# Designing a minibinder against phosphoribosyl-ATP pyrophosphatase

The binder covers a mostly helical surface on phosphoribosyl-ATP pyrophosphatase from Lactiplantibacillus plantarum. Lysines cluster beside a tyrosine at one end, glutamates occupy the middle, and a small hydrophobic patch lies at the other end.

Target sequence: MQNMEELYELIKQRKATPKKGSYTDYLFTKGLDKILKKVGEESTEVIVAAKNPGDDELTYETADLLYHVLVLLVERGVSFDQIKQELAKREGKMSDYKDRPEIKNL

Starting 80-residue binder: SNSNRAFARLLKDLHKADAADYKYISPENEAELLEVYDGYEALENDPDATYQQVMALHRRFREIMDRVEAEDDAAEDAEQ

Predicted complex (target, then binder):
Amino acid sequence: MQNMEELYELIKQRKATPKKGSYTDYLFTKGLDKILKKVGEESTEVIVAAKNPGDDELTYETADLLYHVLVLLVERGVSFDQIKQELAKREGKMSDYKDRPEIKNL
Amino acid sequence: SNSNRAFARLLKDLHKADAADYKYISPENEAELLEVYDGYEALENDPDATYQQVMALHRRFREIMDRVEAEDDAAEDAEQ
Repeated sequence: MQNMEELYELIKQRKATPKKGSYTDYLFTKGLDKILKKVGEESTEVIVAAKNPGDDELTYETADLLYHVLVLLVERGVSFDQIKQELAKREGKMSDYKDRPEIKNL
Repeated sequence: SNSNRAFARLLKDLHKADAADYKYISPENEAELLEVYDGYEALENDPDATYQQVMALHRRFREIMDRVEAEDDAAEDAEQ
């Protein structure tokens, strides 16, 4: 699998035509609440991996988090095009990103 | 170090939030989770806290949560 969009489409195909015994089938069978639990847990694992000086664990946990986020999107029926459109809106803002946040009266 | 103390505090909070998502936790696993949280609190207050000490608690948390997930799945299946 070569990119995030291709992974999204594969996950969507797995939901439509389940592969018995697969982890993806387990997630869709358990449903939204299980998928949300996994997203939270994998987010924690990314944080833990980021404190490790090597790249391998952070790479692994980041890929695992991204996979579960895509499962979430498929479960909720949010298309990958909707994500691309949201990111496209931000492209100009990312170029103009301010390094200093405004300090408000706290 | 202060970095490791802050890391212990962060993981304690994140782990409590992650475990709170589970409906069914056995008394035995709950007791082990409390020991992990107490361990993080001790490291949070330890000026000599090490990365290895924090990671040992994280590994134990993961082992406990693998059991919790299996038990929660079984309890949910019995409700079906």

Binder helix 1 lays Phe7, Leu11 and Leu14 over the patch around target Ile47 and Val48, while the acidic end of helix 3 faces target Lys30, Lys34, Lys37 and Lys38. All structures and binding changes here come from a predictive model, not from measurement. Each design is compared with the parent sequence, the best one so far.

## Design 1: Serine in place of Glu69

Serine in place of Glu69, in binder helix 3, is expected to hurt greatly. The glutamate hydrogen-bonds to target Tyr26 and forms salt bridges with Lys34 and Lys38. With serine, the model cannot place the binder reliably, probably because a short, neutral side chain cannot sustain those links.

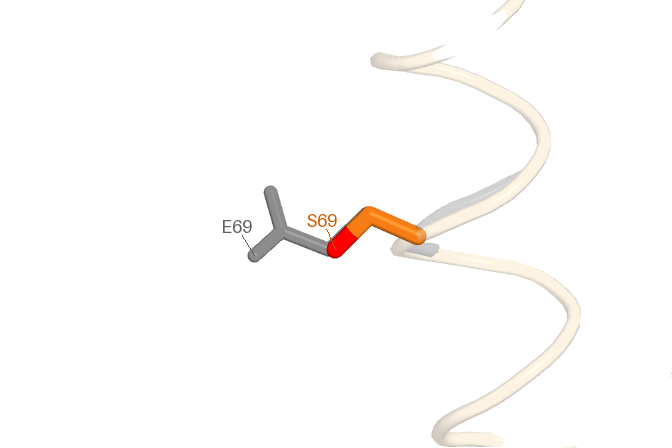
Serine (orange) in place of Glu69 (gray, overlaid from the old binder), with no target residue (blue in other close-ups) near enough to draw. Dashes in these pictures mark polar contacts in a single prediction; only those that persist from model to model count as bonds in the text.

## Design 2: Glutamine in place of Asp21

With glutamine in place of Asp21 in helix 1, predicted affinity is higher. Both residues rest against target Lys37 and make a backbone hydrogen bond with it, so the contacts do not explain the gain. Gln21 enters the parent sequence.

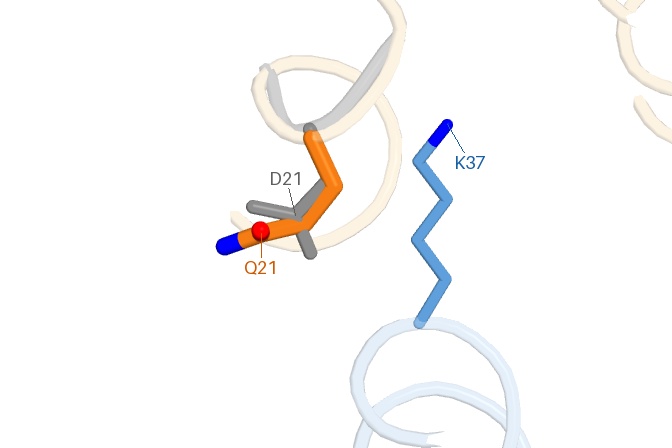
Glutamine in place of Asp21, with target Lys37.

## Design 3: Asparagine in place of His15

Asparagine in place of His15, also in helix 1, is computed to be slightly favorable. Either side chain only grazes target Thr44, leaving no evident reason for the small difference. Asn15 is carried forward.

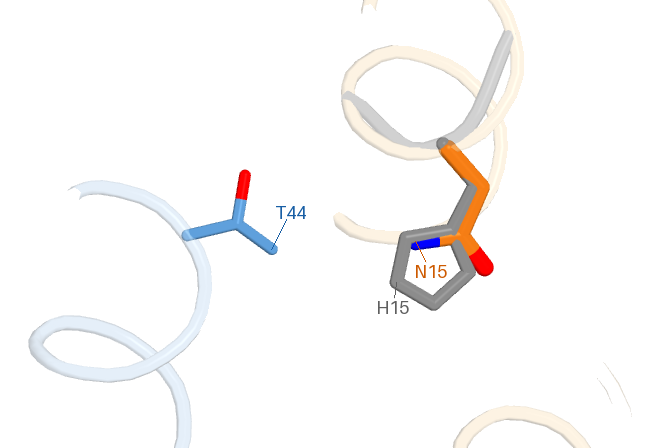
Asparagine in place of His15, with target Thr44.

## Design 4: Aspartate in place of Gln21

Putting aspartate back in place of Gln21 weakens the modelled interaction. Its contacts with target Lys37 are unchanged, although others shift: binder Tyr51, for example, moves from target Lys51 to Asn52. The preference for glutamine holds without a clear structural cause, and Gln21 stays.

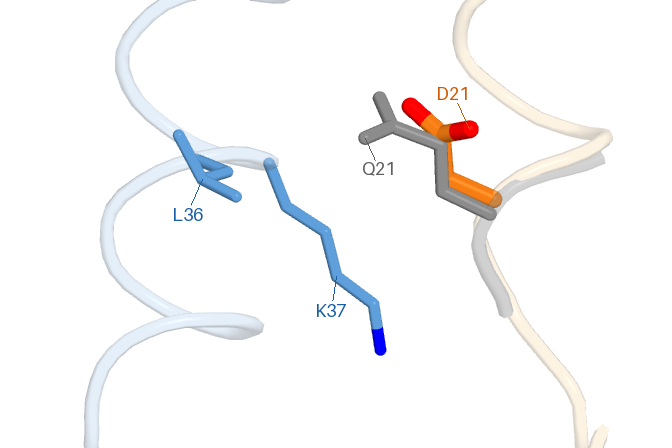
Aspartate in place of Gln21, with target Leu36 and Lys37.

## Design 5: Lysine in place of Tyr22, tryptophan in place of Glu69

With lysine in place of Tyr22 in a loop and tryptophan in place of Glu69, this design is far less likely to bind, by the model. In the parent sequence, Tyr22 lies against target Lys37 and hydrogen-bonds to Glu41, while binder Glu69 engages target Tyr26 and Lys34. No dependable bound arrangement remains. Adding positive charge and removing an acid near the target's lysines may be responsible, but the two effects cannot be separated. Neither substitution is kept.

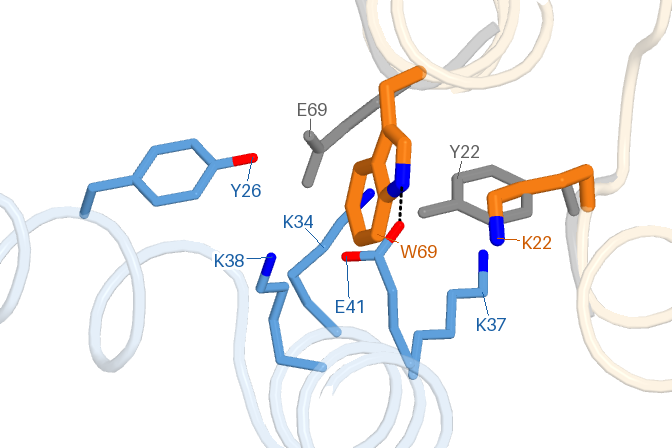
Lysine in place of Tyr22 and tryptophan in place of Glu69, with target Tyr26, Lys34, Lys37, Lys38 and Glu41.

## Design 6: Glutamate in place of Asp73

Predicted affinity is much lower with glutamate in place of Asp73 in helix 3. The aspartate sits against target Tyr26, hydrogen-bonds to it, and pairs with Lys30 and Lys34. With glutamate, the binder's placement becomes uncertain. Since the charge is the same, the extra methylene probably spoils a close geometric fit. Asp73 remains.

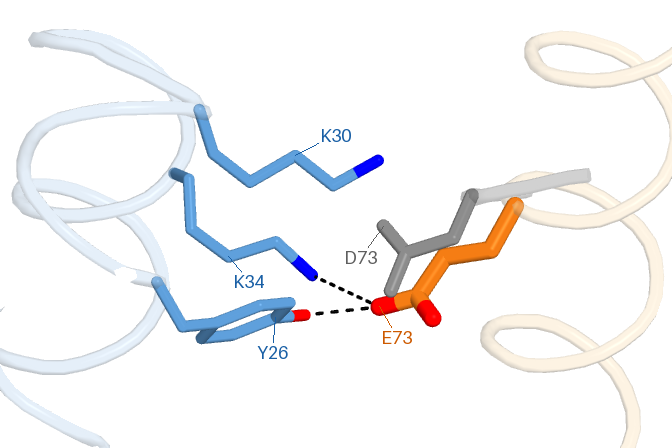
Glutamate in place of Asp73, with target Tyr26, Lys30 and Lys34.

## Design 7: Tyrosine in place of Phe7, glycine in place of Asp72

Tyrosine in place of Phe7 in helix 1, together with glycine in place of Asp72 in helix 3, is computed to be unfavorable. The new ring keeps contact with target Lys51 but leaves Val48, and glycine gives up the salt bridge to Lys37. Binder Asp73 and Asp77 also lose their bridges to target Lys34 and Lys30, respectively. A more polar ring, a missing charge or a looser helix could each contribute, and the pair is dropped.

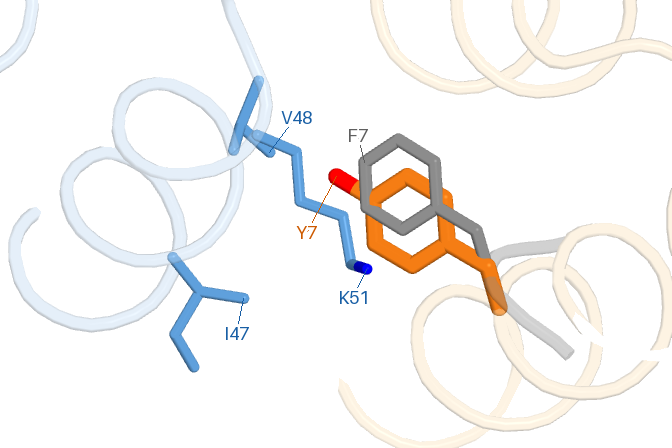
Tyrosine in place of Phe7, with target Ile47, Val48 and Lys51.

## Design 8: Glutamates in place of Asp72 and Asp77

The modelled interaction gets stronger with glutamates in place of Asp72 and Asp77 in helix 3. Glu72 preserves the salt bridge to target Lys37, whereas Glu77 loses the one to Lys30 and finds no lasting partner. Longer reach or glutamate's greater helix propensity may help, though this design alone cannot credit either position. Both join the parent sequence.

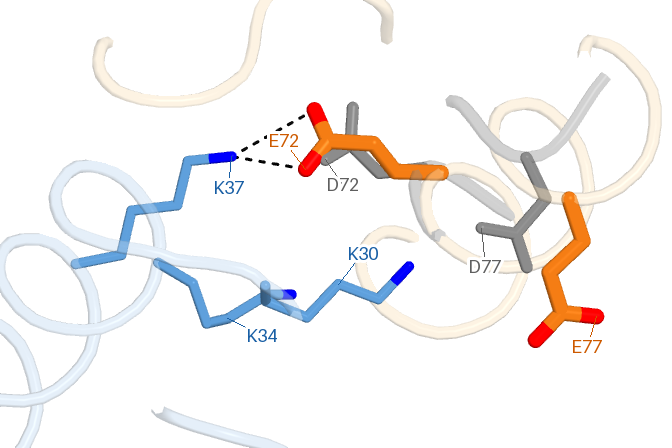
Glutamates in place of Asp72 and Asp77, with target Lys30, Lys34 and Lys37.

## Design 9: Alanine in place of Glu69

Alanine in place of Glu69 lowers predicted affinity. The links to target Tyr26, Lys34 and Lys38 shrink to a glancing touch on Lys34, which binder Glu72 now also bridges. Alanine suits a helix, so the missing carboxylate is the likely cost. Glu69 is retained.

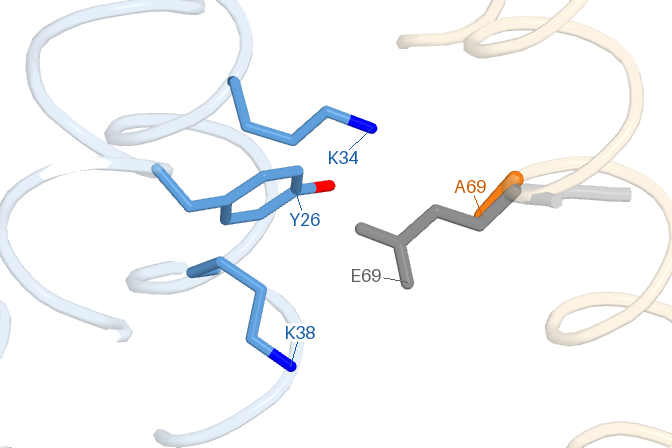
Alanine in place of Glu69, with target Tyr26, Lys34 and Lys38.

## Design 10: Asparagine in place of Asp18, glutamine in place of Asp73

Combining asparagine in place of Asp18 in helix 1 with glutamine in place of Asp73 is expected to hurt badly. Asn18 keeps the contact with target Glu41 and the hydrogen bond to Thr44. Binder Gln73 still hydrogen-bonds to target Tyr26 but loses the salt bridges to Lys30 and Lys34. Among other changes, binder Arg62 parts from target Glu41. The lost charge at position 73 is the likelier cause, though it is not tested alone. The parent sequence stands.

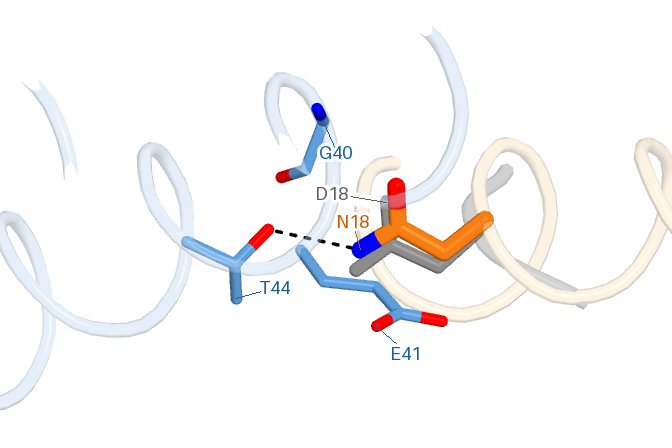
Asparagine in place of Asp18, with target Gly40, Glu41 and Thr44.

## Design 11: Histidine in place of Asp18

Histidine in place of Asp18 leaves predicted affinity about the same. The ring stays against target Glu41 and reaches Lys37, but the hydrogen bond to Thr44 disappears. Binder Leu14 leaves target Ile47, while binder Glu72 gains a bridge to Lys34. These changes may cancel out, and histidine is not adopted.

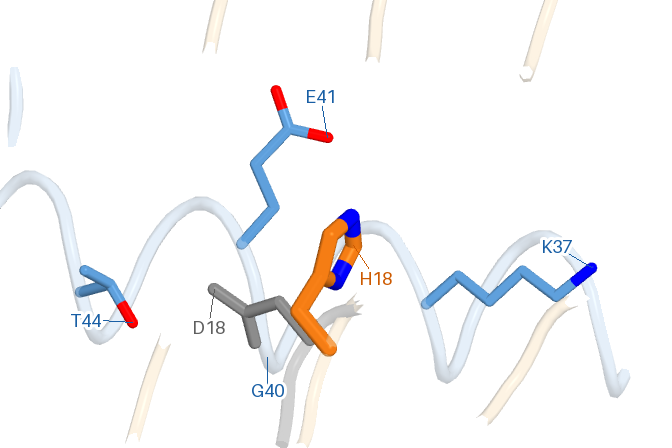
Histidine in place of Asp18, with target Lys37, Gly40, Glu41 and Thr44.

## Design 12: Leucine in place of Asp18, aspartate in place of Glu77

The modelled interaction is essentially unchanged by leucine in place of Asp18 with aspartate in place of Glu77. Leucine nestles against target Gly40 and Glu41 without the Thr44 hydrogen bond, and binder Asp77 recovers its salt bridge to target Lys30. Neither bond seems decisive, although opposing effects could be hidden. Neither substitution is carried forward.

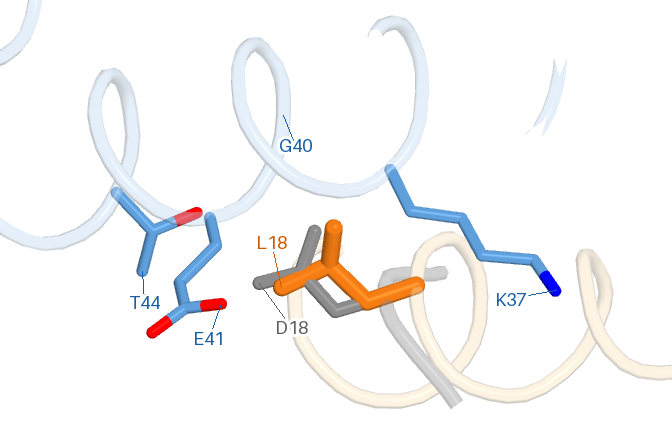
Leucine in place of Asp18, with target Lys37, Gly40, Glu41 and Thr44.

## Design 13: Aspartate in place of Glu72

Aspartate in place of Glu72 makes the design less likely to bind, by the model. The salt bridge to target Lys37 survives, but binder Arg62 loses its bridge to target Glu41, and binder Glu69 its hydrogen bond to target Tyr26. This reversal isolates a benefit of Glu72, whose length may let it reach Lys37 without displacing the rest of helix 3. Glu72 stays.

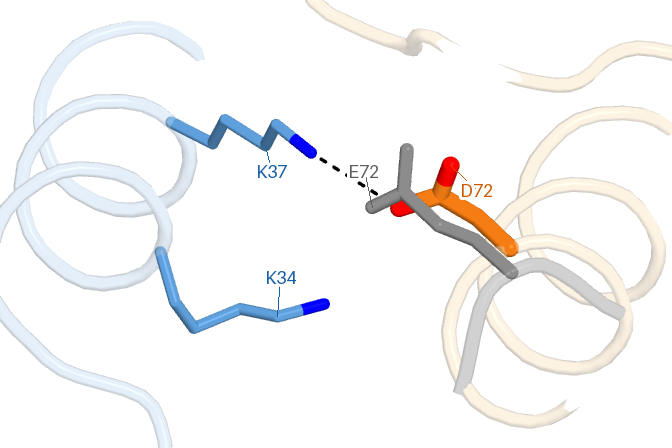
Aspartate in place of Glu72, with target Lys34 and Lys37.

## Design 14: Tyrosine in place of Asp18

Tyrosine in place of Asp18 is computed to be unfavorable. It lies against target Lys37 and Glu41, hydrogen-bonding to Glu41 instead of Thr44. Binder Leu14 loses touch with both target Thr44 and Ile47, whereas histidine and leucine cost it only Ile47. The larger ring may lift helix 1 off the surface. Asp18 is kept.

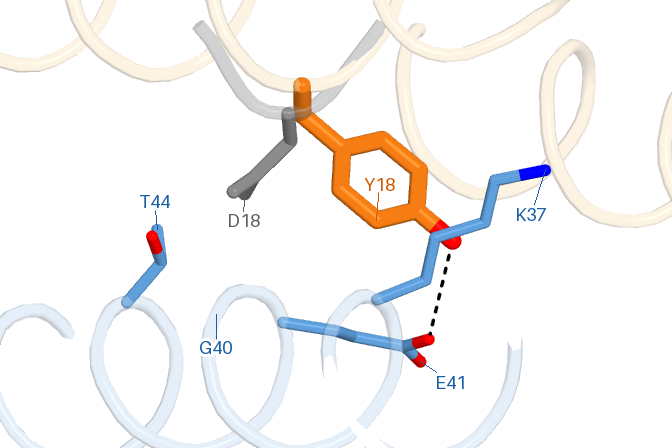
Tyrosine in place of Asp18, with target Lys37, Gly40, Glu41 and Thr44.

## The final sequence and what the target favors

Design 8 is the best overall, carrying Asn15, Gln21, Glu72 and Glu77. Its predicted affinity is far higher than the starting binder's, and its interface is modelled with moderate confidence.

Final sequence: SNSNRAFARLLKDLNKADAAQYKYISPENEAELLEVYDGYEALENDPDATYQQVMALHRRFREIMDRVEAEEDAAEEAEQ

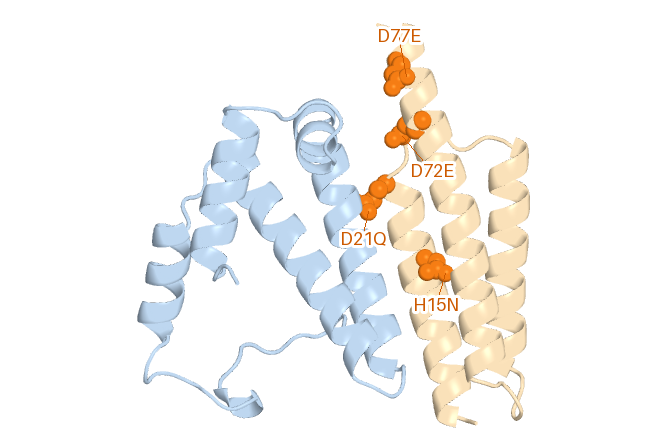
The final complex, with the target pale blue, the binder pale orange and side chains that differ from the start as orange spheres.

The predictions favor an acidic face on binder helix 3, with each side chain's length matched to its target partners: glutamate at 69 for Tyr26, Lys34 and Lys38, glutamate at 72 for Lys37, and the shorter aspartate at 73 for Tyr26, Lys30 and Lys34. Position 77 appears less particular. In helix 1, they prefer glutamine to aspartate at 21 and, slightly, asparagine to histidine at 15, while position 18 accepts aspartate, histidine and apparently leucine.

The best design also keeps Phe7, Leu11, Leu14 and Met55 over the target's hydrophobic patch, and Tyr22, His58 and Arg62 against its central glutamates, though none is tested alone. The predictions argue against removing the acid at 69, shortening it at 72, lengthening or probably neutralizing it at 73, and placing a ring as large as tyrosine at 18.